The target was valyl-tRNA synthetase from Ectothiorhodospiraceae.

Target sequence: MKMSLDGADGTYRIQGYADGEIRINDVRYGQSLLVAPDTLITEWGPTSLEAVGRTDFKPVHELDPEVVLLGTGARQIFPSRELMLGMFESGIGLEVMDTASACRTYNVLMSEGRRVVAALIIDQGR

Starting minibinder sequence: GFSPEEIAERLAKYSEGSLIQFAARYPQLVVEEDPDISPEEFQRRARIFREAFAAVLEERFGADSERYRKYMEEFDADDQAYAEELYGQ

The predicted pose of the binder on its target:
Amino acid sequence: MKMSLDGADGTYRIQGYADGEIRINDVRYGQSLLVAPDTLITEWGPTSLEAVGRTDFKPVHELDPEVVLLGTGARQIFPSRELMLGMFESGIGLEVMDTASACRTYNVLMSEGRRVVAALIIDQGR
Amino acid sequence: GFSPEEIAERLAKYSEGSLIQFAARYPQLVVEEDPDISPEEFQRRARIFREAFAAVLEERFGADSERYRKYMEEFDADDQAYAEELYGQ
């Protein structure tokens, strides 16, 4: 009987971000997504930070993260009051950065065993 | 509302950069949430937040550090500016 002892329990790693695509576990994704060590949500719909509403963060809350990385696209953009206060009041740390930085930070936090969710905007409207 | 300890617990989850960014916006966030907030209530919430913020900075940098002094001075200046706007002079 073959047992996998590689320590990868379906862990999602971000291998790269370039040309509007995020490479996760050898698969390329061209649309905004949520990624956590054990969960990948590719039907996360926002194509820009301005399009993010409260319901878009419902899946984030359901993952019960201790910290959320919000990748805002090619440039760092401050999110709405509702998002900032909502995350603060829920006791969830929110780190806002451009998407490339979020991808790098996700890998660091994941390797430290943190309950991290990366909400990554890929701006497709250009 | 939240106690200083509850706020500090939440702030402790932020990186240094995000902590400072959030604190700088906090007075604005308070007014945006309650545009009719009284000056007394605004000051009360600012004092509670300040207590928590100072505790987190002290834990991270020490109360005698240049970073602690710099960040607390910036916070107090921002708070005073928003209070002046609210009071109308």
């Amino acid at each position: 009987m073959k047992m996998s002892l590689d320590g990868a329990d379906g862990t999602y790693r971000i291998q790269g971000y370039a040309d509007g695509e995020i490479r996760i576990n050898d698969v390329r994704y061209g649309q905004s997504l949520l990624v956590a060590p054990d969960t990948l949500i590719t039907e996360w719909g926002p194509t820009s930070l301005e399009a993010v509403g409260r319901t878009d963060f419902k899946p984030v809350h359901e993952l019960d993260p201790e910290v959320v990385l919000l990748g805002t696209g090619a440039r760092q953009i401050f999110p709405s009051r509702e998002l900032m206060l909502g995350m603060f009041e829920s006791g969830i740390g929110l780190e806002v950065m451009d998407t490339a930085s979020a991808c790098r930070t996700y890998n660091v936090l994941m390797s430290e065993g943190r309950r991290v969710v990366a909400a990554l905007i890929i701006d497709q409207g250009r | 509302g939240f106690s200083p300890e509850e706020i500090a617990e939440r702030l402790a989850k932020y990186s240094e950069g995000s902590l400072i960014q959030f604190a700088a916006r906090y007075p604005q966030l308070v007014v945006e949430e309650d545009p009719d907030i009284s000056p007394e209530e605004f000051q009360r919430r600012a004092r509670i937040f300040r207590e928590a913020f100072a505790a987190v900075l002290e834990e991270r940098f020490g109360a005698d550090s240049e970073r602690y002094r710099k960040y607390m001075e910036e916070f107090d200046a921002d708070d005073q500016a928003y209070a002046e706007e609210l009071y109308g002079q």

All the structures and effects on binding described here were predicted by computation, and none was measured in a laboratory.

The first mutant of the binder, Ser15Ala+Gln21Phe, ranked far worse than the starting design, which remained the template, the best design so far. Ser15, in a loop, had hydrogen-bonded to the target's Glu95 through both backbone and side chain, while Gln21, in helix 2, had rested against the target's Phe78. The mutant could not be placed reliably on the target, so its new contacts were unknown.

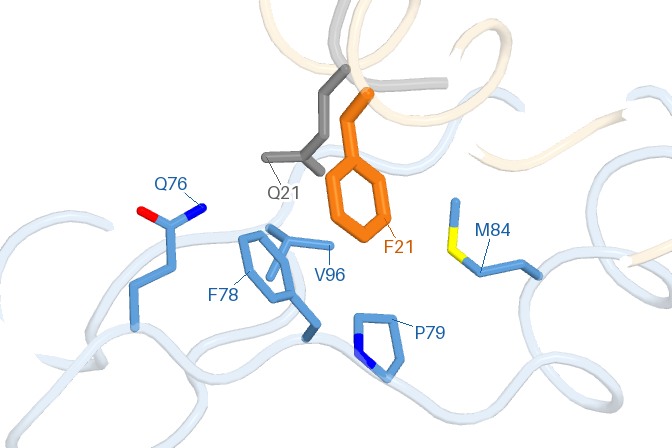
Gln21Phe near the target's Phe78 and Val96, with the old side chain in gray, the new one in orange and target residues in blue. The close-ups each come from a single predicted structure, whose polar contacts are dashed; some don't hold up in repeat predictions, and the text doesn't count them.

Tyr14Val+Gln21Val also ranked far worse. The binder's loop residue Tyr14 had lain over the target's Gly93, and glycine leaves backbone exposed for a broad ring to cover. Valine may have been too short to reach there, or to replace Gln21 against the target's Phe78, but no dependable complex emerged to show it.

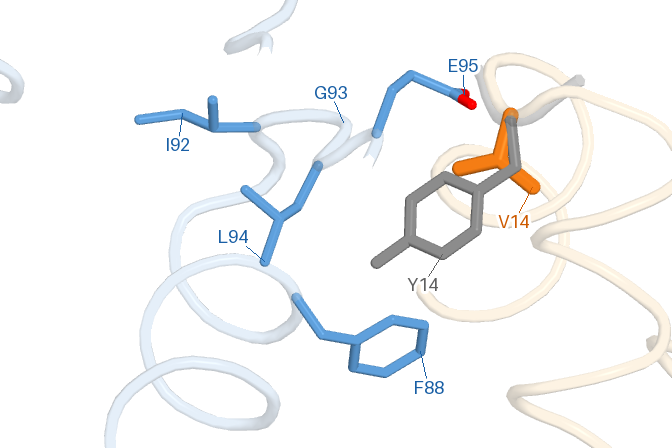
Tyr14Val, overlaid on the template's pose, near the target's Phe88, Gly93 and Leu94.

With Arg25Ser+Glu32Ile, both in helix 2, the ranking was far worse than the template's. Arg25 had hydrogen-bonded to the backbone of the target's Pro79, and Glu32 had leaned on the target's Arg81. The mutant's position was uncertain, perhaps because serine lacked arginine's reach, or because isoleucine removed a negative charge beside a positive one.

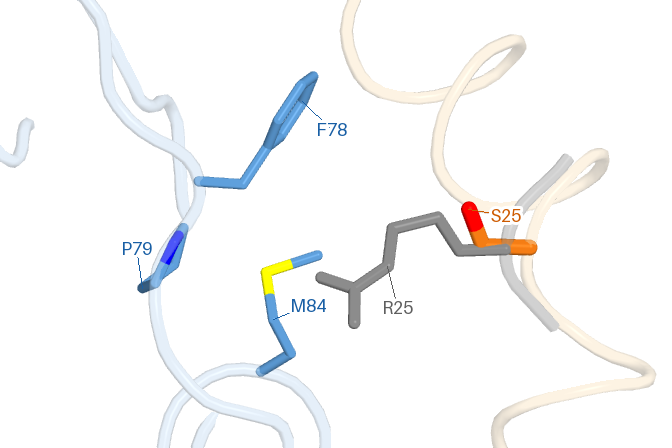
Arg25Ser, overlaid on the template's pose, beside the target's Phe78, Pro79 and Met84.

Next came Phe2His+Phe22Met, which ranked far worse. Phe2, in the binder's opening loop, had touched the target's Phe88 and Glu89, and Phe22, in helix 2, its Met84 and Phe88. No clear binding mode survived, possibly because the changes thinned the hydrophobic cover around that shared target ring.

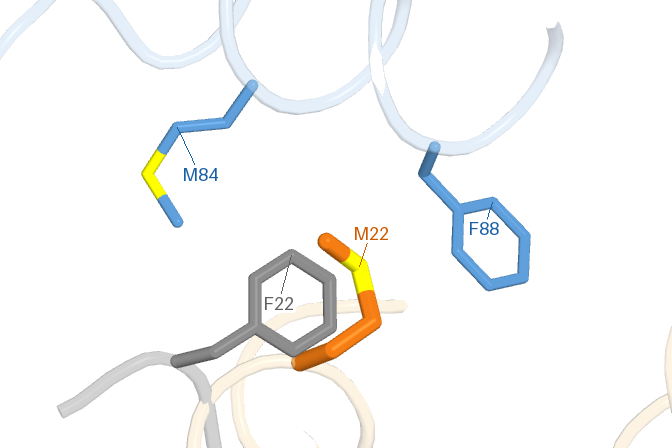
Phe22Met next to the target's Met84 and Phe88.

Ser18Asp+Lys70Leu ranked far worse too, without a credible docking. Ser18, in helix 2, had hydrogen-bonded to the target's Glu95, whereas Lys70, in helix 4, had made no lasting contact. Repulsion between the new aspartate and that glutamate was a plausible cause, although the changes were never separated.

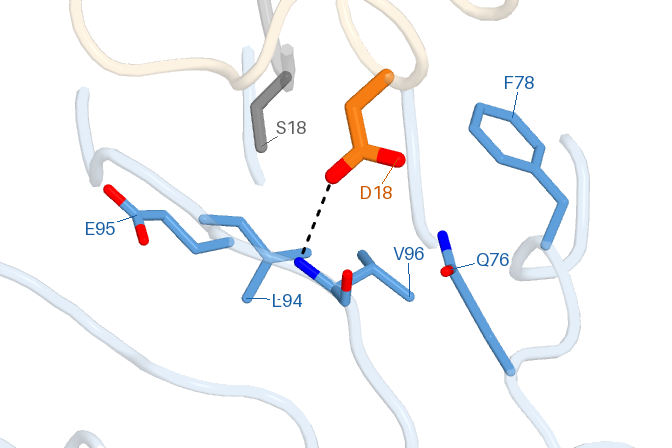
Ser18Asp near the target's Leu94, Glu95 and Val96.

Val30Leu+Tyr71His ranked about level with the template and was not kept. Neither position 30 in helix 2 nor position 71 in helix 4 touched the target consistently, before or after, which probably explained the tolerance.

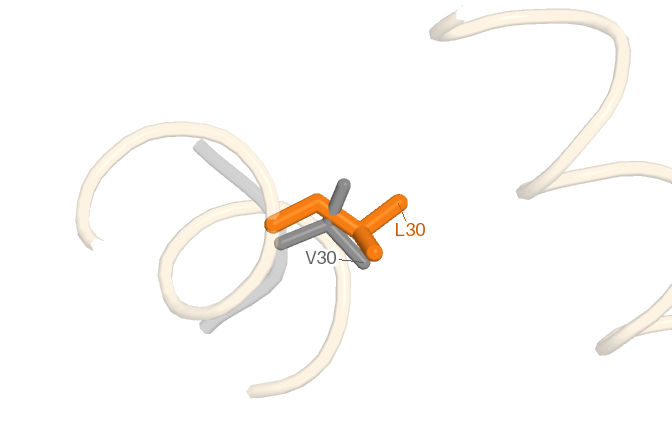
Val30Leu, with no target residue close enough to be drawn.

For Arg10Ile+Ser18His, the result was a far worse ranking. From helix 1, Arg10 had hydrogen-bonded to the backbone of the target's Phe88 and Glu89 while lying against Phe88. An isoleucine side chain cannot make such bonds, and histidine may have crowded the spot where Ser18 met the target's Glu95. The new arrangement was too uncertain to tell.

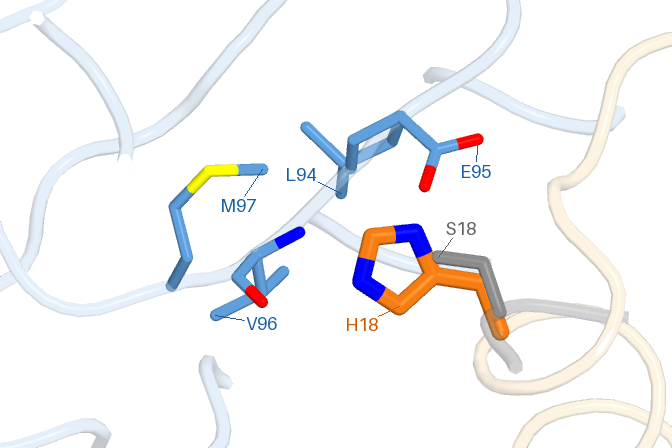
Ser18His, superimposed on the template's pose, with the target's Leu94 through Met97.

Tyr14Met+Ala83Phe ranked far worse and yielded no trustworthy interface. Flexible methionine may have been a poor substitute for the ring over the target's Gly93. Ala83, in helix 4, had no regular contact with the target, but a bulky replacement could have disturbed the binder's own fold.

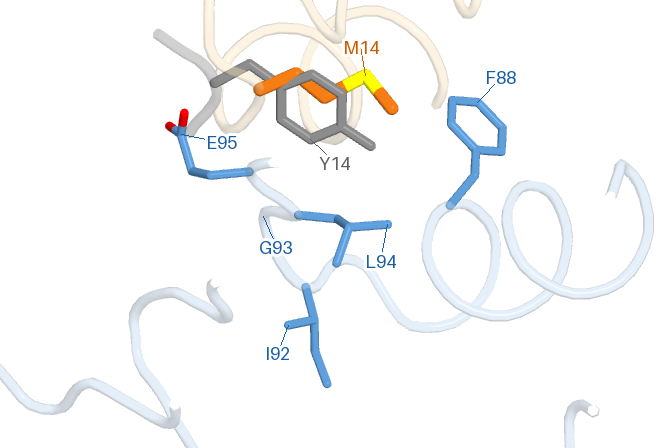
Tyr14Met beside the target's Phe88, Gly93 and Leu94.

Pairing Arg10Ser+Glu33Ala made the design rank far worse. Serine was probably too short to repeat Arg10's bonds to the target backbone, and alanine trimmed a helix 2 side chain that had rested on the target's Leu85. Either loss might have left the binder without its well-defined seat.

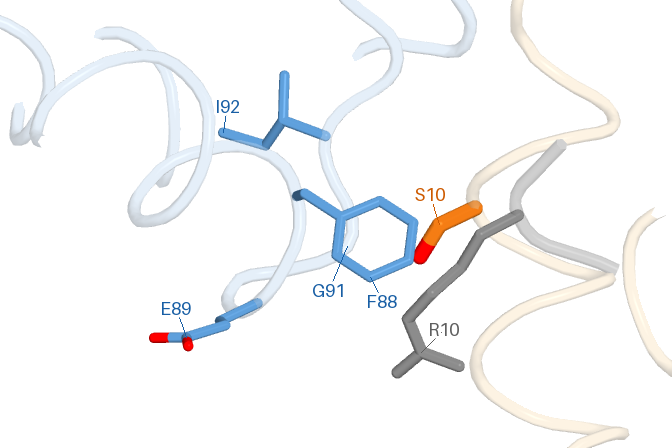
Arg10Ser near the target's Phe88, Glu89 and Gly91.

The mutant Ser18Arg+Gln21His likewise ranked far worse. It altered the helix 2 contacts with the target's Glu95 and Phe78, and no reliable picture replaced them. Although arginine could in principle pair with glutamate, mutants with aspartate, histidine and arginine at binder position 18 had now all fared badly, suggesting a problem of size more than charge.

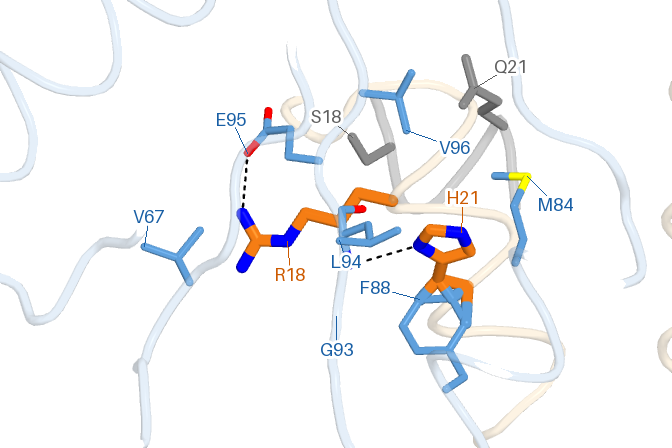
Ser18Arg+Gln21His with target residues including Met84, Phe88, Glu95 and Val96.

Leu11Tyr+Tyr14Ala ranked far worse than the template. Leu11, in helix 1, had nestled against the target's Phe88, where a larger, more polar tyrosine may not have fitted. Alanine meanwhile removed the ring that had covered the target's Gly93. Where this mutant sat remained unresolved.

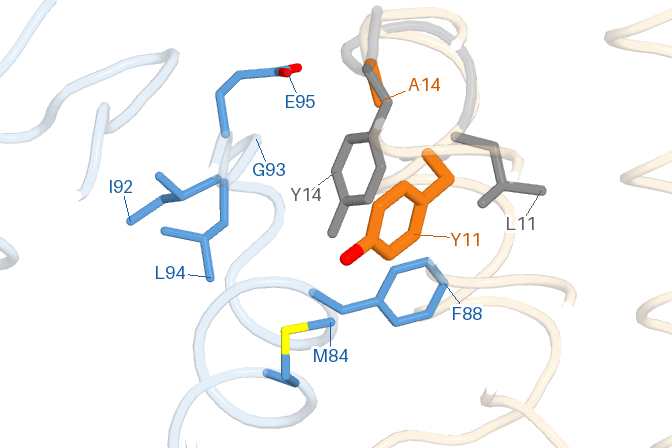
Leu11Tyr+Tyr14Ala, overlaid on the template's pose, near the target's Met84, Phe88 and Gly93.

Phe2Leu+Gln21Leu brought another far worse ranking, with no convincing placement. Leucine kept binder position 2 hydrophobic but gave up the ring beside the target's Phe88, and at position 21 it removed a polar amide beside the target's Phe78. Greasiness alone seemed insufficient at one or both sites.

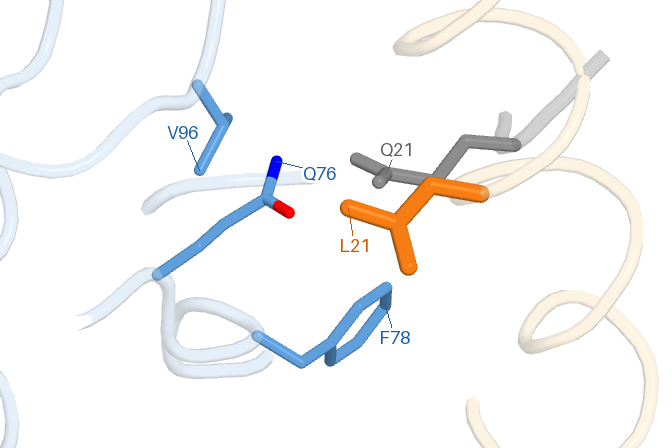
Gln21Leu among the target's Gln76, Phe78 and Val96.

With Tyr14Thr+Phe22Val, the design again ranked far worse. The rings that had covered the target's Gly93, Met84 and Phe88 gave way to short, branched side chains, and the new contacts could not be established. Lost packing was a likely reason, and valine's modest tendency to form helices may have added to it.

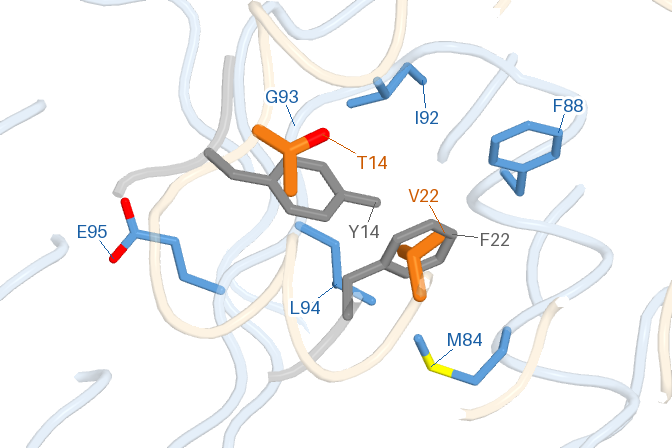
Tyr14Thr+Phe22Val near the target's Met84, Phe88 and Gly93.

Ser15Leu+Glu32Arg ranked worse, so the template stayed. Leu15 kept the backbone hydrogen bond to the target's Glu95, but could only press against that residue where serine's hydroxyl had bonded to it. Arg32 still touched the target's Arg81, now bringing like charges together. The lost bond, the repulsion or both could have accounted for the decline.

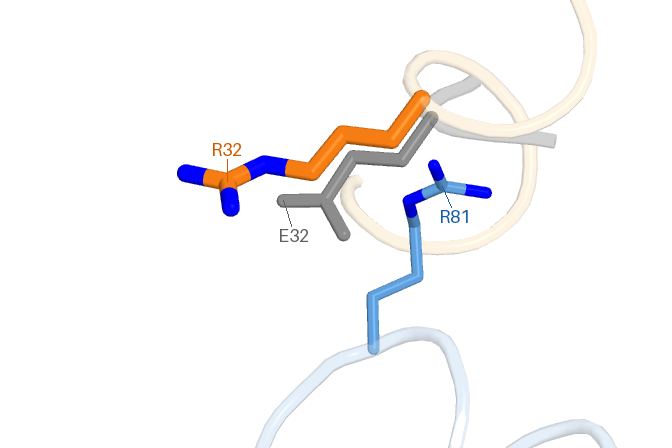
Glu32Arg beside the target's Arg81.

Gly17Arg+Ser18Gly, in helix 2, ranked far better and became the new template. Where Gly17 had made no persistent contact, arginine lay against the target's Glu95, formed a salt bridge with it, and hydrogen-bonded to the target's Gln76 and Val96 backbone. Gly18 gave up serine's bond and only grazed the target's Leu94 and Glu95.

Nearby, the binder's Tyr14 gained contact with the target's Leu94, and the binder's Gln21 settled against the target's Val96 and bonded to its backbone. Lys13 of the binder lost its bond to the target's Gly91 backbone, and Ser15 its backbone bond to the target's Glu95. Glycine may have let the helix sit closer while arginine anchored it, but neither change was tested alone.

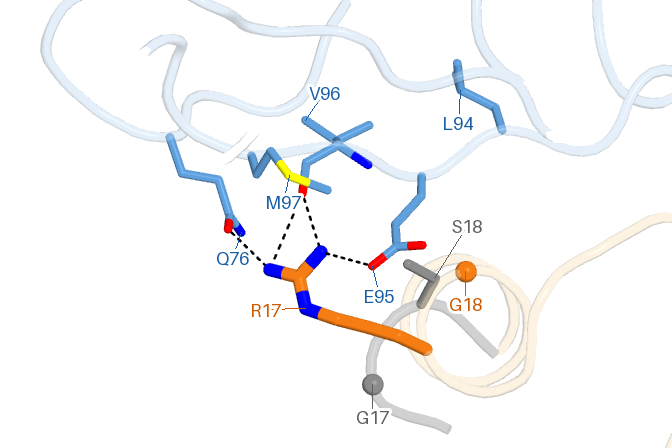
Gly17Arg+Ser18Gly with the target's Gln76 and Leu94 through Met97.

Made on that template, Arg17His+Leu29Phe ranked better, and both changes were kept. His17 gave up arginine's salt bridge and hydrogen bonds, merely brushing the target's Glu95, Val96 and Met97. Further along helix 2, Phe29 met the target's Arg81, Met84 and Leu85, just as leucine had.

The binder's Ser15 recovered its backbone bond to the target's Glu95, and the binder's Lys13 now touched the target's Glu66 and bonded through its own backbone to the target's Arg114. Phe22 of the binder lost touch with the target's Met84. Fuller packing by Phe29 or a better-seated loop may have helped, but the contacts did not clearly explain the gain.

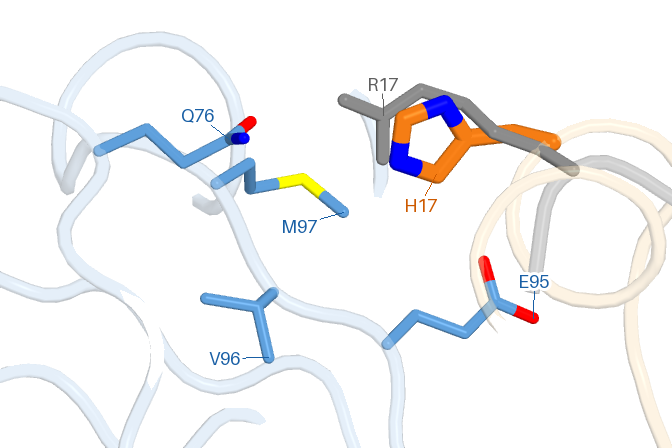
Arg17His near the target's Gln76, Glu95, Val96 and Met97.

That mutant was the best design overall. It carried Gly17His+Ser18Gly+Leu29Phe relative to the start, ranked far better than the start, and had a confidently predicted interface.

Final sequence: GFSPEEIAERLAKYSEHGLIQFAARYPQFVVEEDPDISPEEFQRRARIFREAFAAVLEERFGADSERYRKYMEEFDADDQAYAEELYGQ

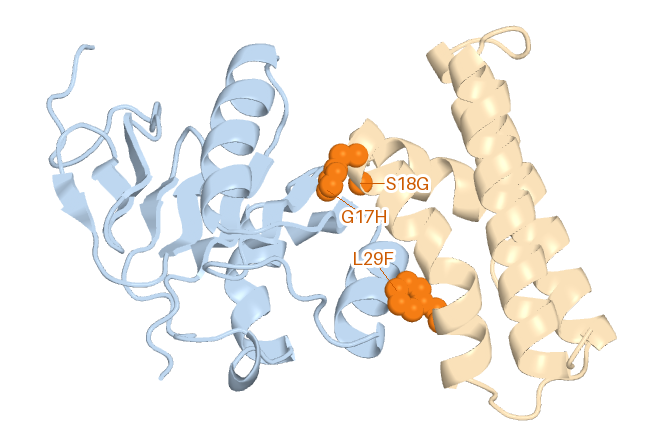
The whole final complex, with the target in pale blue, the binder in pale orange and the side chains that differ from the start as orange spheres.

What the predictions favored against this target was, first, a close-fitting cover for its Phe88, supplied by the binder's Phe2, Ile7, Leu11, Tyr14 and Phe22, with Arg10 bonding to the neighboring target backbone. They also favored polar contacts along the target strand bearing Glu95 and Val96. There, the binder's Ser15 and the backbone of its Gly18 bonded to the glutamate, and its Gln21 to the valine's backbone. Arginine and histidine at binder position 17 both appeared in improved designs, so a salt bridge there seemed optional. Further along helix 2, the best design set Arg25 against the target's Phe78 and Met84, a large hydrophobic residue at 29 against its Arg81, Met84 and Leu85, and Glu32 in a salt bridge with its Arg81.

The predictions disfavored binders that lost the rings at 2, 14 or 22, shortened the arginines at 10 or 25, replaced Ser15 or Gln21, enlarged residue 11 or 18, or removed the negative charge at 32. Because every mutant carried paired changes, each of these cautions remained an inference about the individual position.